# Nanobody edits at the interface with ribosomal protein L33

The target is 50S ribosomal protein L33.

Target sequence: MAFRTEEMKSYKTVVVCDDCGKEELLCKTNCPPSFDTRMSGALSKGYTFKKEGNHFKNYCERCKQKHNDL

Starting nanobody, numbered sequentially along the chain: QVQLQESGGGLVQPGGSLRLSCAASGDPGILIYAGWYRQAPGHQRELVAVKIRLQPPRYTESVKGRFTISRDNARKMVYLQMNSLKPEDTAVYYCNADYIDDDDDNGDADDYWGQGTQVTVSS

Modelled complex:
């Protein structure tokens, strides 16, 4: 009988609201998710992304109402 | 190094159309934000249209239904289609684009601006 045991890394990716700190789990993966996977996941959780200067922030469903620009 | 270059501006009669183009050179990363701004003489620069990756475009009220922002990722191009142009649309138009690395968790972006293209709507 032959056995093989390997150690694996896994990644837990959450989105964090830049206003209130609310976290939502996006995924648990064996590889870091792509930017589009992270962004798409956050959007599906009701988060939105806004440009503030040369920095991007994200806001949960509740907080995004305070950060309307266009 | 990334550089943005606008083109497609010019003189047009009221009711006419123009398409502005913004070309990115170099290897900028993932385009997270594209924006078109305009500035008329004696006025502050104003945001006209914005497209954040994977989100619907948004427009300032005075151009809704007339202007359309779009992008072509393969060609590294951003566009502004301007229809039903009015004298009030006369301004220098600037392309603004922000790029992010795929592994960036902090939202830091590299911000770039074009030199501007003149749009003149005159009877």
């Amino acid at each position: 009988m032959a056995f093989r045991t390997e150690e694996m890394k896994s990644y837990k990716t959450v989105v964090v609201c830049d206003d209130c700190g609310k976290e939502e789990l996006l995924c648990k993966t064996n590889c870091p998710p792509s930017f589009d996977t992270r962004m798409s996941g956050a959007l599906s959780k009701g988060y939105t992304f806004k440009k503030e200067g040369n920095h991007f922030k994200n806001y949960c469903e509740r907080c995004k109402q305070k950060h309307n620009d266009l | 190094q990334v550089q943005l270059q606008e083109s497609g501006g010019g003189l047009v009669q009221p009711g006419g159309s123009l398409r502005l183009s913004c070309a990115a050179s170099g290897d900028p990363g993932i385009l997270i934000y594209a924006g078109w701004y305009r500035q008329a003489p004696g006025h502050q620069r104003e945001l006209v249209a914005v497209k954040i990756r994977l989100q619907p475009p948004r427009y300032t009220e005075s151009v809704k239904g007339r202007f359309t922002i779009s992008r072509d990722n393969a060609r590294k191009m951003v566009y502004l289609q301007m229809n039903s142009l009015k004298p009030e649309d006369t301004a220098v138009y600037y392309c603004n684009a922000d790029y992010i690395d795929d592994d960036d968790d902090n939202g830091d972006a590299d911000d770039y601006w074009g030199q501007g293209t003149q749009v003149t709507v005159s009877s």

Every structure and binding outcome described here is a computational prediction, not a measurement.

## The CDRs and the target's aromatic residues

The first variant changes the binder's Ile30 to Asn, Val50 to Thr and Ile52 to Glu, and the model says this likely diminishes binding greatly. Originally these residues touch the target's Phe35, Leu70 and Phe49, respectively. The variant cannot be placed reliably, plausibly because polar groups are poor partners for those hydrophobic side chains. The starting design remains the parent sequence, the best so far and the basis for further edits.

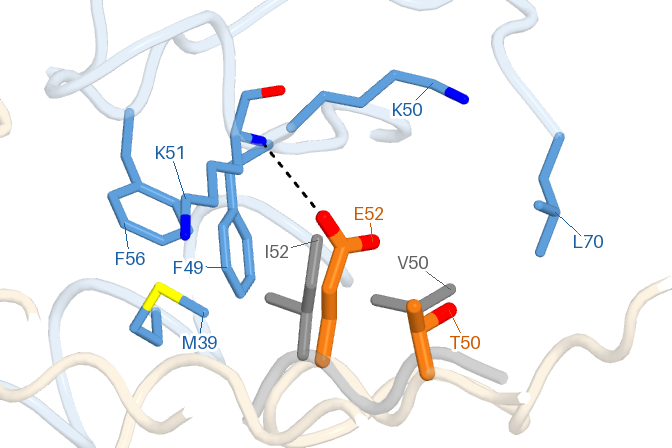
Ile52 to Glu and Val50 to Thr near target Phe49, Phe56 and Leu70, with old side chains gray, new ones orange and target residues blue. The close-ups each come from a single predicted structure, whose polar contacts are dashed; a bond that most other predictions lack is treated as absent in the text.

With Ile32 to Thr, Asp98 to Ser and Ile100 to Glu, predicted affinity is lower than for the parent sequence. Thr32 still meets the target's Phe35 and Phe56, and Glu100 still meets Phe35, but both bring polar atoms to aromatic rings. Ser98 gives up a salt bridge to target Lys51 and only grazes the site. The edits are dropped.

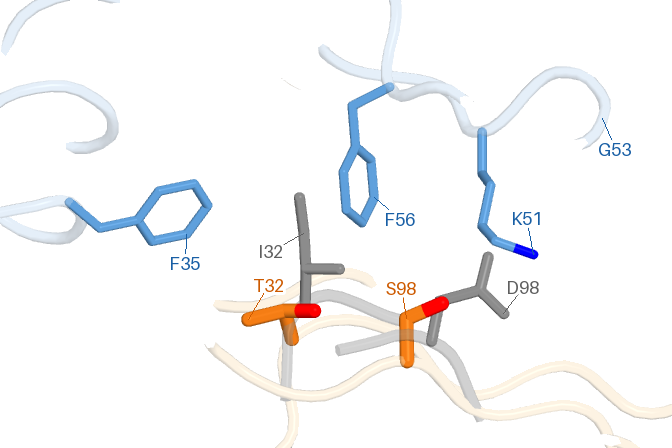
Asp98 to Ser and Ile32 to Thr beside target Phe35, Lys51 and Phe56.

Pairing Asp98 to Ser with Ile100 to Val tightens the binder's modelled hold. Ser98 now hydrogen-bonds to target Lys51 and touches Phe56, while Val100 keeps a nonpolar contact with target Phe35. Since Ser98 appears in both variants, the previous loss probably owes more to Thr32 or Glu100. This becomes the parent sequence.

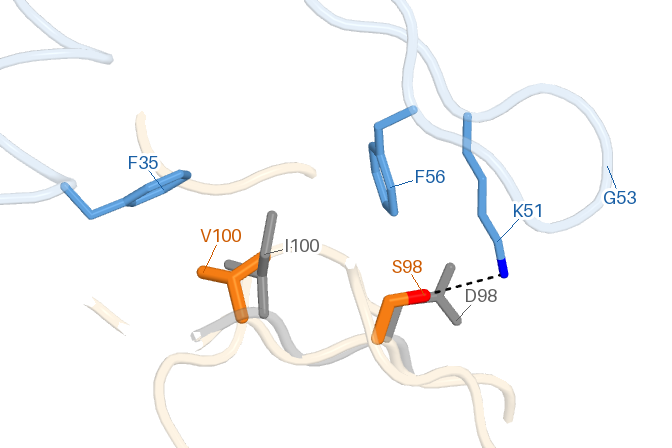
Asp98 to Ser and Ile100 to Val beside target Phe35, Lys51 and Phe56.

If Arg58 goes to Tyr and Ala109 to Trp, the binder is expected to bind far worse. Tyr58 keeps the contact with target Leu70 but loses arginine's hydrogen bonds to the backbone of Asn68 and Asp69. Trp109 spreads from target Phe56 onto Lys51, Asn54 and His55, yet binder Ser98 and Asp102 lose contacts, suggesting that its bulk disturbs CDR3. Neither edit is kept.

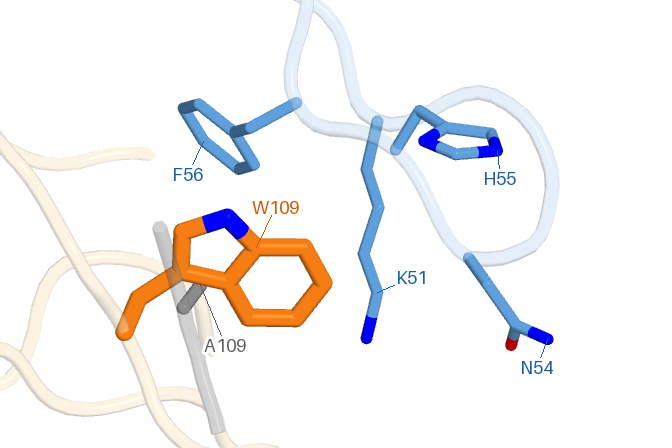
Ala109 to Trp among target Lys51, Asn54, His55 and Phe56.

## The target helix and the chain end

According to the model, Arg53 to Ser, Val100 to Leu and Asp102 to Ser together likely weaken binding. Ser53 offers target Asp36 a hydrogen bond in place of a salt bridge, and Leu100 stays against target Phe35. Ser102 loses the hydrogen bonds to target Phe35 and Arg38. Binder Asp103 takes over at the Phe35 backbone, apparently without making up the loss. The parent sequence stands.

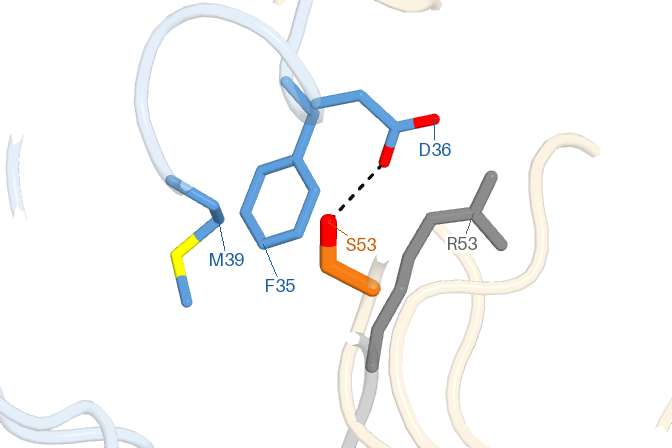
Arg53 to Ser beside target Phe35, Asp36 and Met39.

The variant carrying Gln55 to Arg and Asp105 to Glu has much lower predicted affinity. Arg55 still touches target Leu43 but loses Phe49, including glutamine's hydrogen bond to its backbone, and binder Ile52 loses Phe49 too. Glu105 trades the salt bridge with target Arg38 for a backbone hydrogen bond and contact with Pro32: keeping a charge does not guarantee keeping its partner. Both edits are discarded.

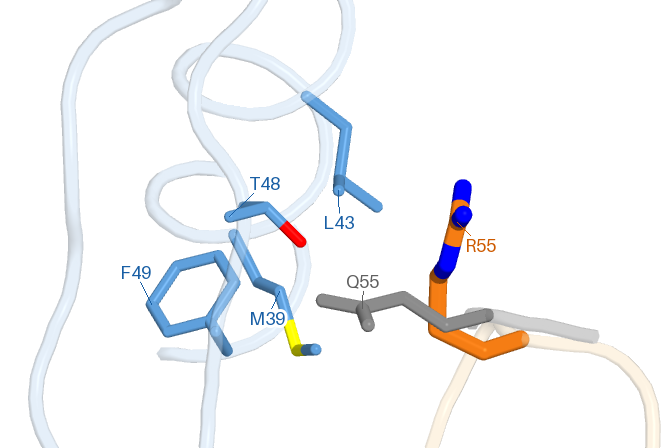
Gln55 to Arg near target Met39, Leu43 and Phe49.

Changing Arg58 to Leu and Asp104 to Glu loosens the computed hold. Like tyrosine, Leu58 touches target Leu70 without hydrogen-bonding to the neighboring backbone. Binder residues 104 and 102 both lose their backbone hydrogen bonds to target Arg38, so the longer glutamate may shift the loop. The parent sequence is unchanged.

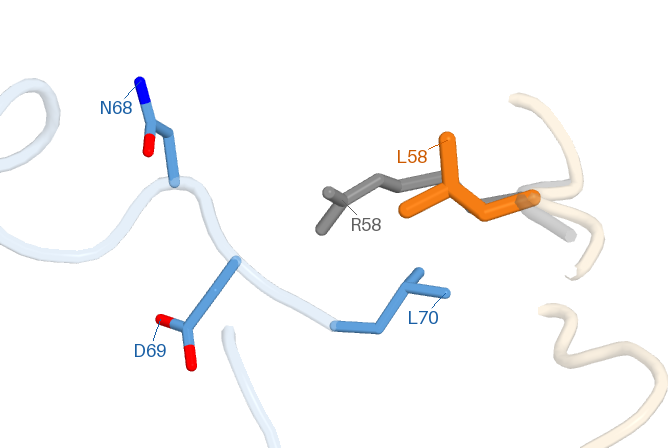
Arg58 to Leu beside target Asn68, Asp69 and Leu70.

Given Arg53 to Tyr and Asp102 to Ile, the binder is predicted to bind worse. Tyr53 lies against target Phe35 and Met39 and hydrogen-bonds to Asp36, but cannot pair charges with it. Ile102 makes no lasting contact, and binder Asp104 lets go of target Arg38. This variant is also set aside; because it edits the same pair of positions as the serine variant, their costs remain entangled.

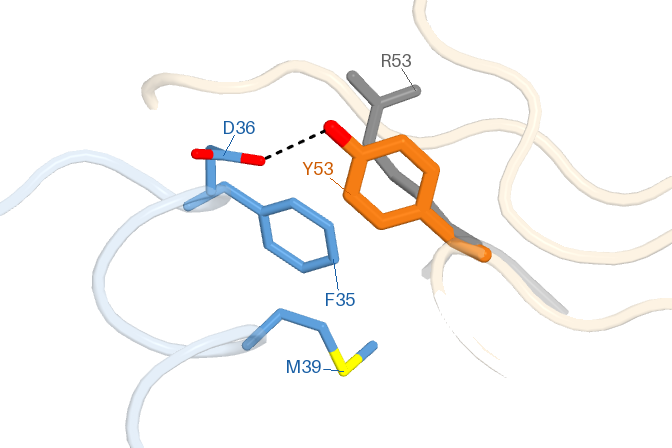
Arg53 to Tyr beside target Phe35, Asp36 and Met39.

## The groove between helix and strands

The model indicates that Leu54 to Phe, Ser98 to Asp and Ala109 to Gly likely diminish binding. Phe54 adds target Asp36 to leucine's contacts with Met39, Ser40 and Leu43. Asp98 restores the salt bridge to target Lys51, while Gly109 leaves Phe56. Binder Arg58 swaps its hydrogen bonds to the target backbone for a salt bridge with Asp69. These mixed changes do not explain the loss, and none is kept.

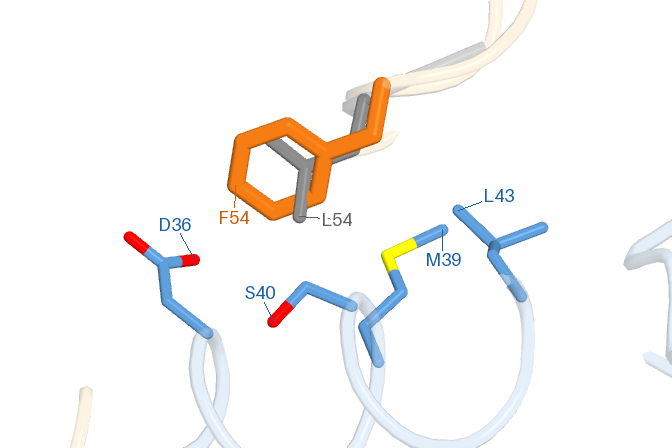
Leu54 to Phe among target Asp36, Met39, Ser40 and Leu43.

For Tyr33 to Val, Arg58 to Ala and Tyr59 to Phe, computed affinity falls below that of the parent sequence. Val33 still reaches target Lys51 and Phe56, but binder Ser98 and Ala109 lose Phe56. Ala58 forfeits arginine's hydrogen bonds and only brushes target Leu70, as does position 59 before and after. Shortening residues 33 and 58 probably leaves the interface less well filled. The edits are dropped.

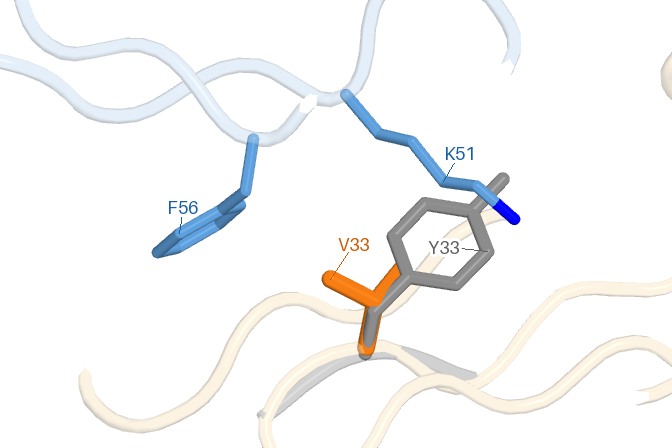
Tyr33 to Val beside target Lys51 and Phe56.

Combining Arg53 to Ile, Leu54 to Gly and Gln55 to Leu greatly loosens the predicted hold. In the parent sequence, this stretch forms a salt bridge with target Asp36, covers Met39, Ser40 and Leu43, and hydrogen-bonds to the Phe49 backbone. No dependable complex emerges, perhaps because the edits remove the charge, a hydrophobic side chain and the amide at once. The parent sequence stays.

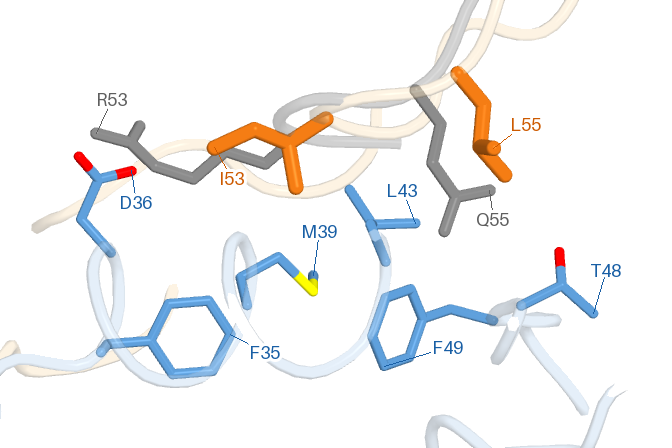
Gln55 to Leu and Arg53 to Ile near target Asp36, Met39, Leu43 and Phe49.

If Ile32 becomes Phe, Tyr59 becomes Ala and Gly107 becomes Leu, the binder is expected to bind better. Phe32 keeps target Phe35 and Phe56 and also reaches Met39 and Phe49. Leu107 meets all of those phenylalanines, where glycine had no stable contact. Ala59 remains marginal at target Leu70. Fuller burial of the hydrophobic patch probably outweighs the lost bond between binder Ser98 and target Lys51, though no edit is tested alone. This is the new parent sequence.

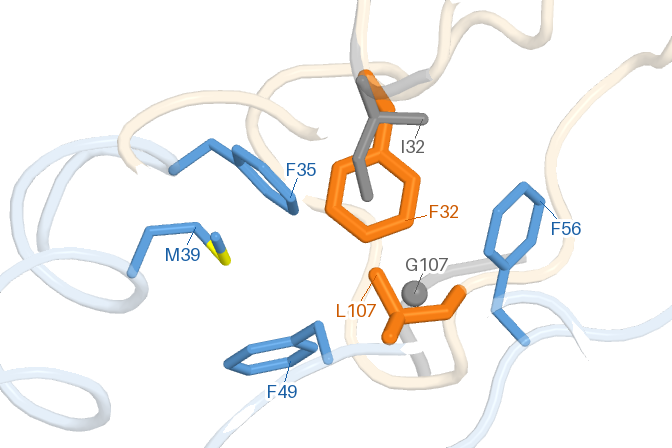
Ile32 to Phe and Gly107 to Leu among target Phe35, Met39, Phe49 and Phe56.

By the model's account, Arg53 to Pro, Gln55 to Leu and Asp111 to Ser likely diminish binding sharply. The edits remove side chains that form salt bridges with target Asp36 and Lys51 and a hydrogen bond to the Phe49 backbone. Proline may also strain CDR2. With no trustworthy placement of the binder, the causes cannot be separated, and the variant is discarded.

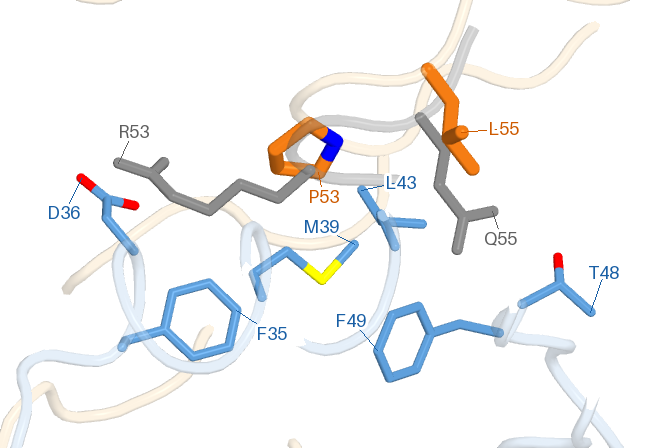
Gln55 to Leu and Arg53 to Pro near target Phe35, Asp36, Leu43 and Phe49.

With Val50 to Phe and Gln55 to Ser, predicted affinity is similar to that of the parent sequence. Phe50 keeps the contact with target Leu70, which binder Thr60 now joins. Ser55 loses target Phe49 and only skims Met39 and Leu43. Either glutamine's hydrogen bond is dispensable here or gains elsewhere offset it. The parent sequence is retained.

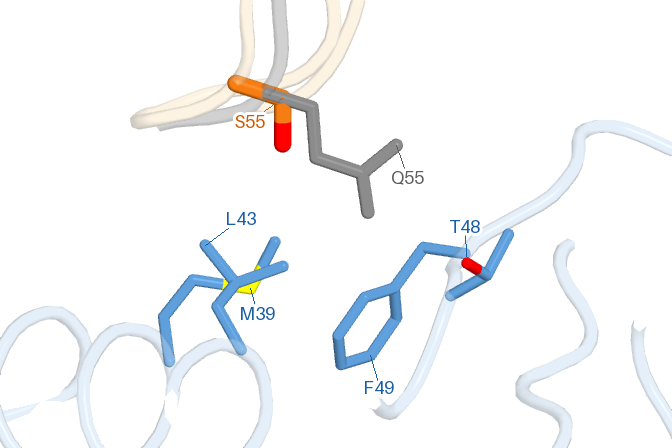
Gln55 to Ser near target Met39, Leu43 and Phe49.

## CDR3 around target Phe35 and Phe56

Editing Val100 to Met, Asp103 to Trp and Ala109 to Val gives a looser modelled hold. Met100 and Val109 keep their contacts with target Phe35 and Phe56, respectively. Trp103 finds no steady partner, where aspartate grazed target Arg38. Binder Asp102 loses its hydrogen bonds to target Phe35 and Arg38, and binder Phe32 loses Phe49, suggesting that added bulk displaces the loops. The edits are not kept.

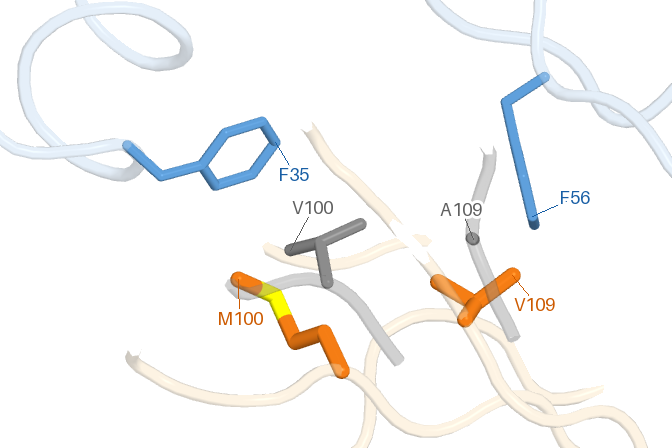
Val100 to Met and Ala109 to Val beside target Phe35 and Phe56.

If Ser98 goes to Thr, Ala109 to Gly and Asp111 to Ser, the binder is predicted to bind better. Thr98 stays against target Phe56, Gly109 leaves it, and Ser111 gives up the salt bridge to Lys51. Meanwhile, binder Asp108 gains a hydrogen bond to target His55, and binder Ile30 meets Phe35. CDR3 may settle more comfortably, although Gly109 and Ser111 each appeared in a poorer variant, so neither guarantees a gain. All these edits are carried forward.

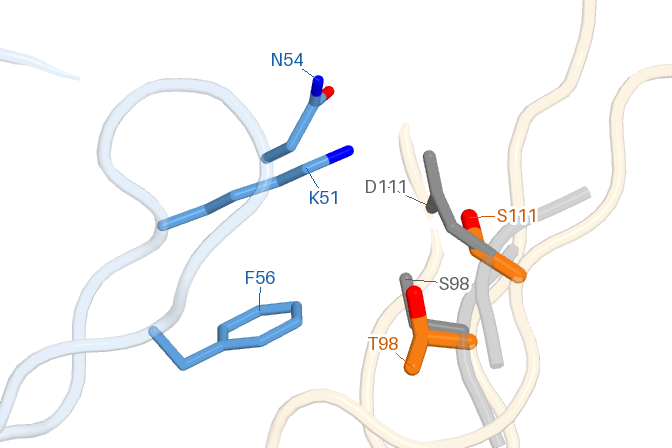
Ser98 to Thr and Asp111 to Ser near target Lys51, Asn54 and Phe56.

## The whole interface

This last variant is the best overall, with a confidently modelled interface and far better predicted binding than the start. It carries Ile32 to Phe, Tyr59 to Ala, Asp98 to Thr, Ile100 to Val, Gly107 to Leu, Ala109 to Gly and Asp111 to Ser.

Final sequence: QVQLQESGGGLVQPGGSLRLSCAASGDPGILFYAGWYRQAPGHQRELVAVKIRLQPPRATESVKGRFTISRDNARKMVYLQMNSLKPEDTAVYYCNATYVDDDDDNLDGDSYWGQGTQVTVSS

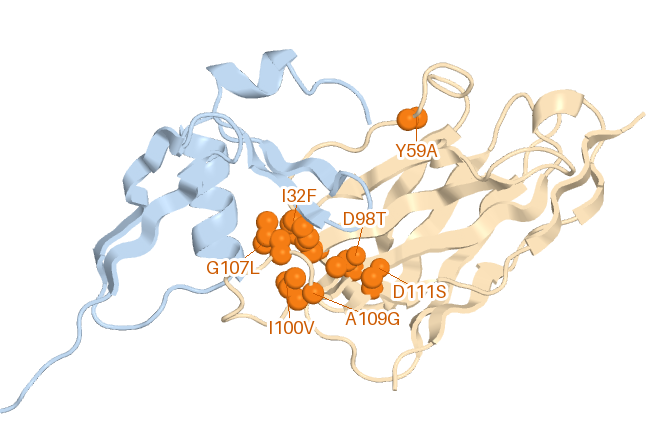
The final complex, with the target pale blue, the binder pale orange and side chains that differ from the start as orange spheres.

The predictions favor hydrophobic coverage of the target's Phe35, Met39, Phe49 and Phe56. Binder Phe32 and Leu107 fill this patch, supported by Ile30, Tyr33, Ile52, Leu54 and a compact Val100.

Around it, they favor well-placed polar groups: binder Arg53 at target Asp36, Arg58 at the backbone near Asn68, Asp102 through Asp105 along Phe35 and Arg38, and Asp108 at His55. Small, uncharged residues suit binder positions 98, 109 and 111 in the final combination, and salt bridges to target Lys51 appear optional.

The predictions argue against polar replacements for the hydrophobic contacts, extra bulk at binder positions 100, 103 and 109, and removing Arg53, Arg58 or Asp102. Since every variant combines edits, these preferences are inferences from recurring patterns.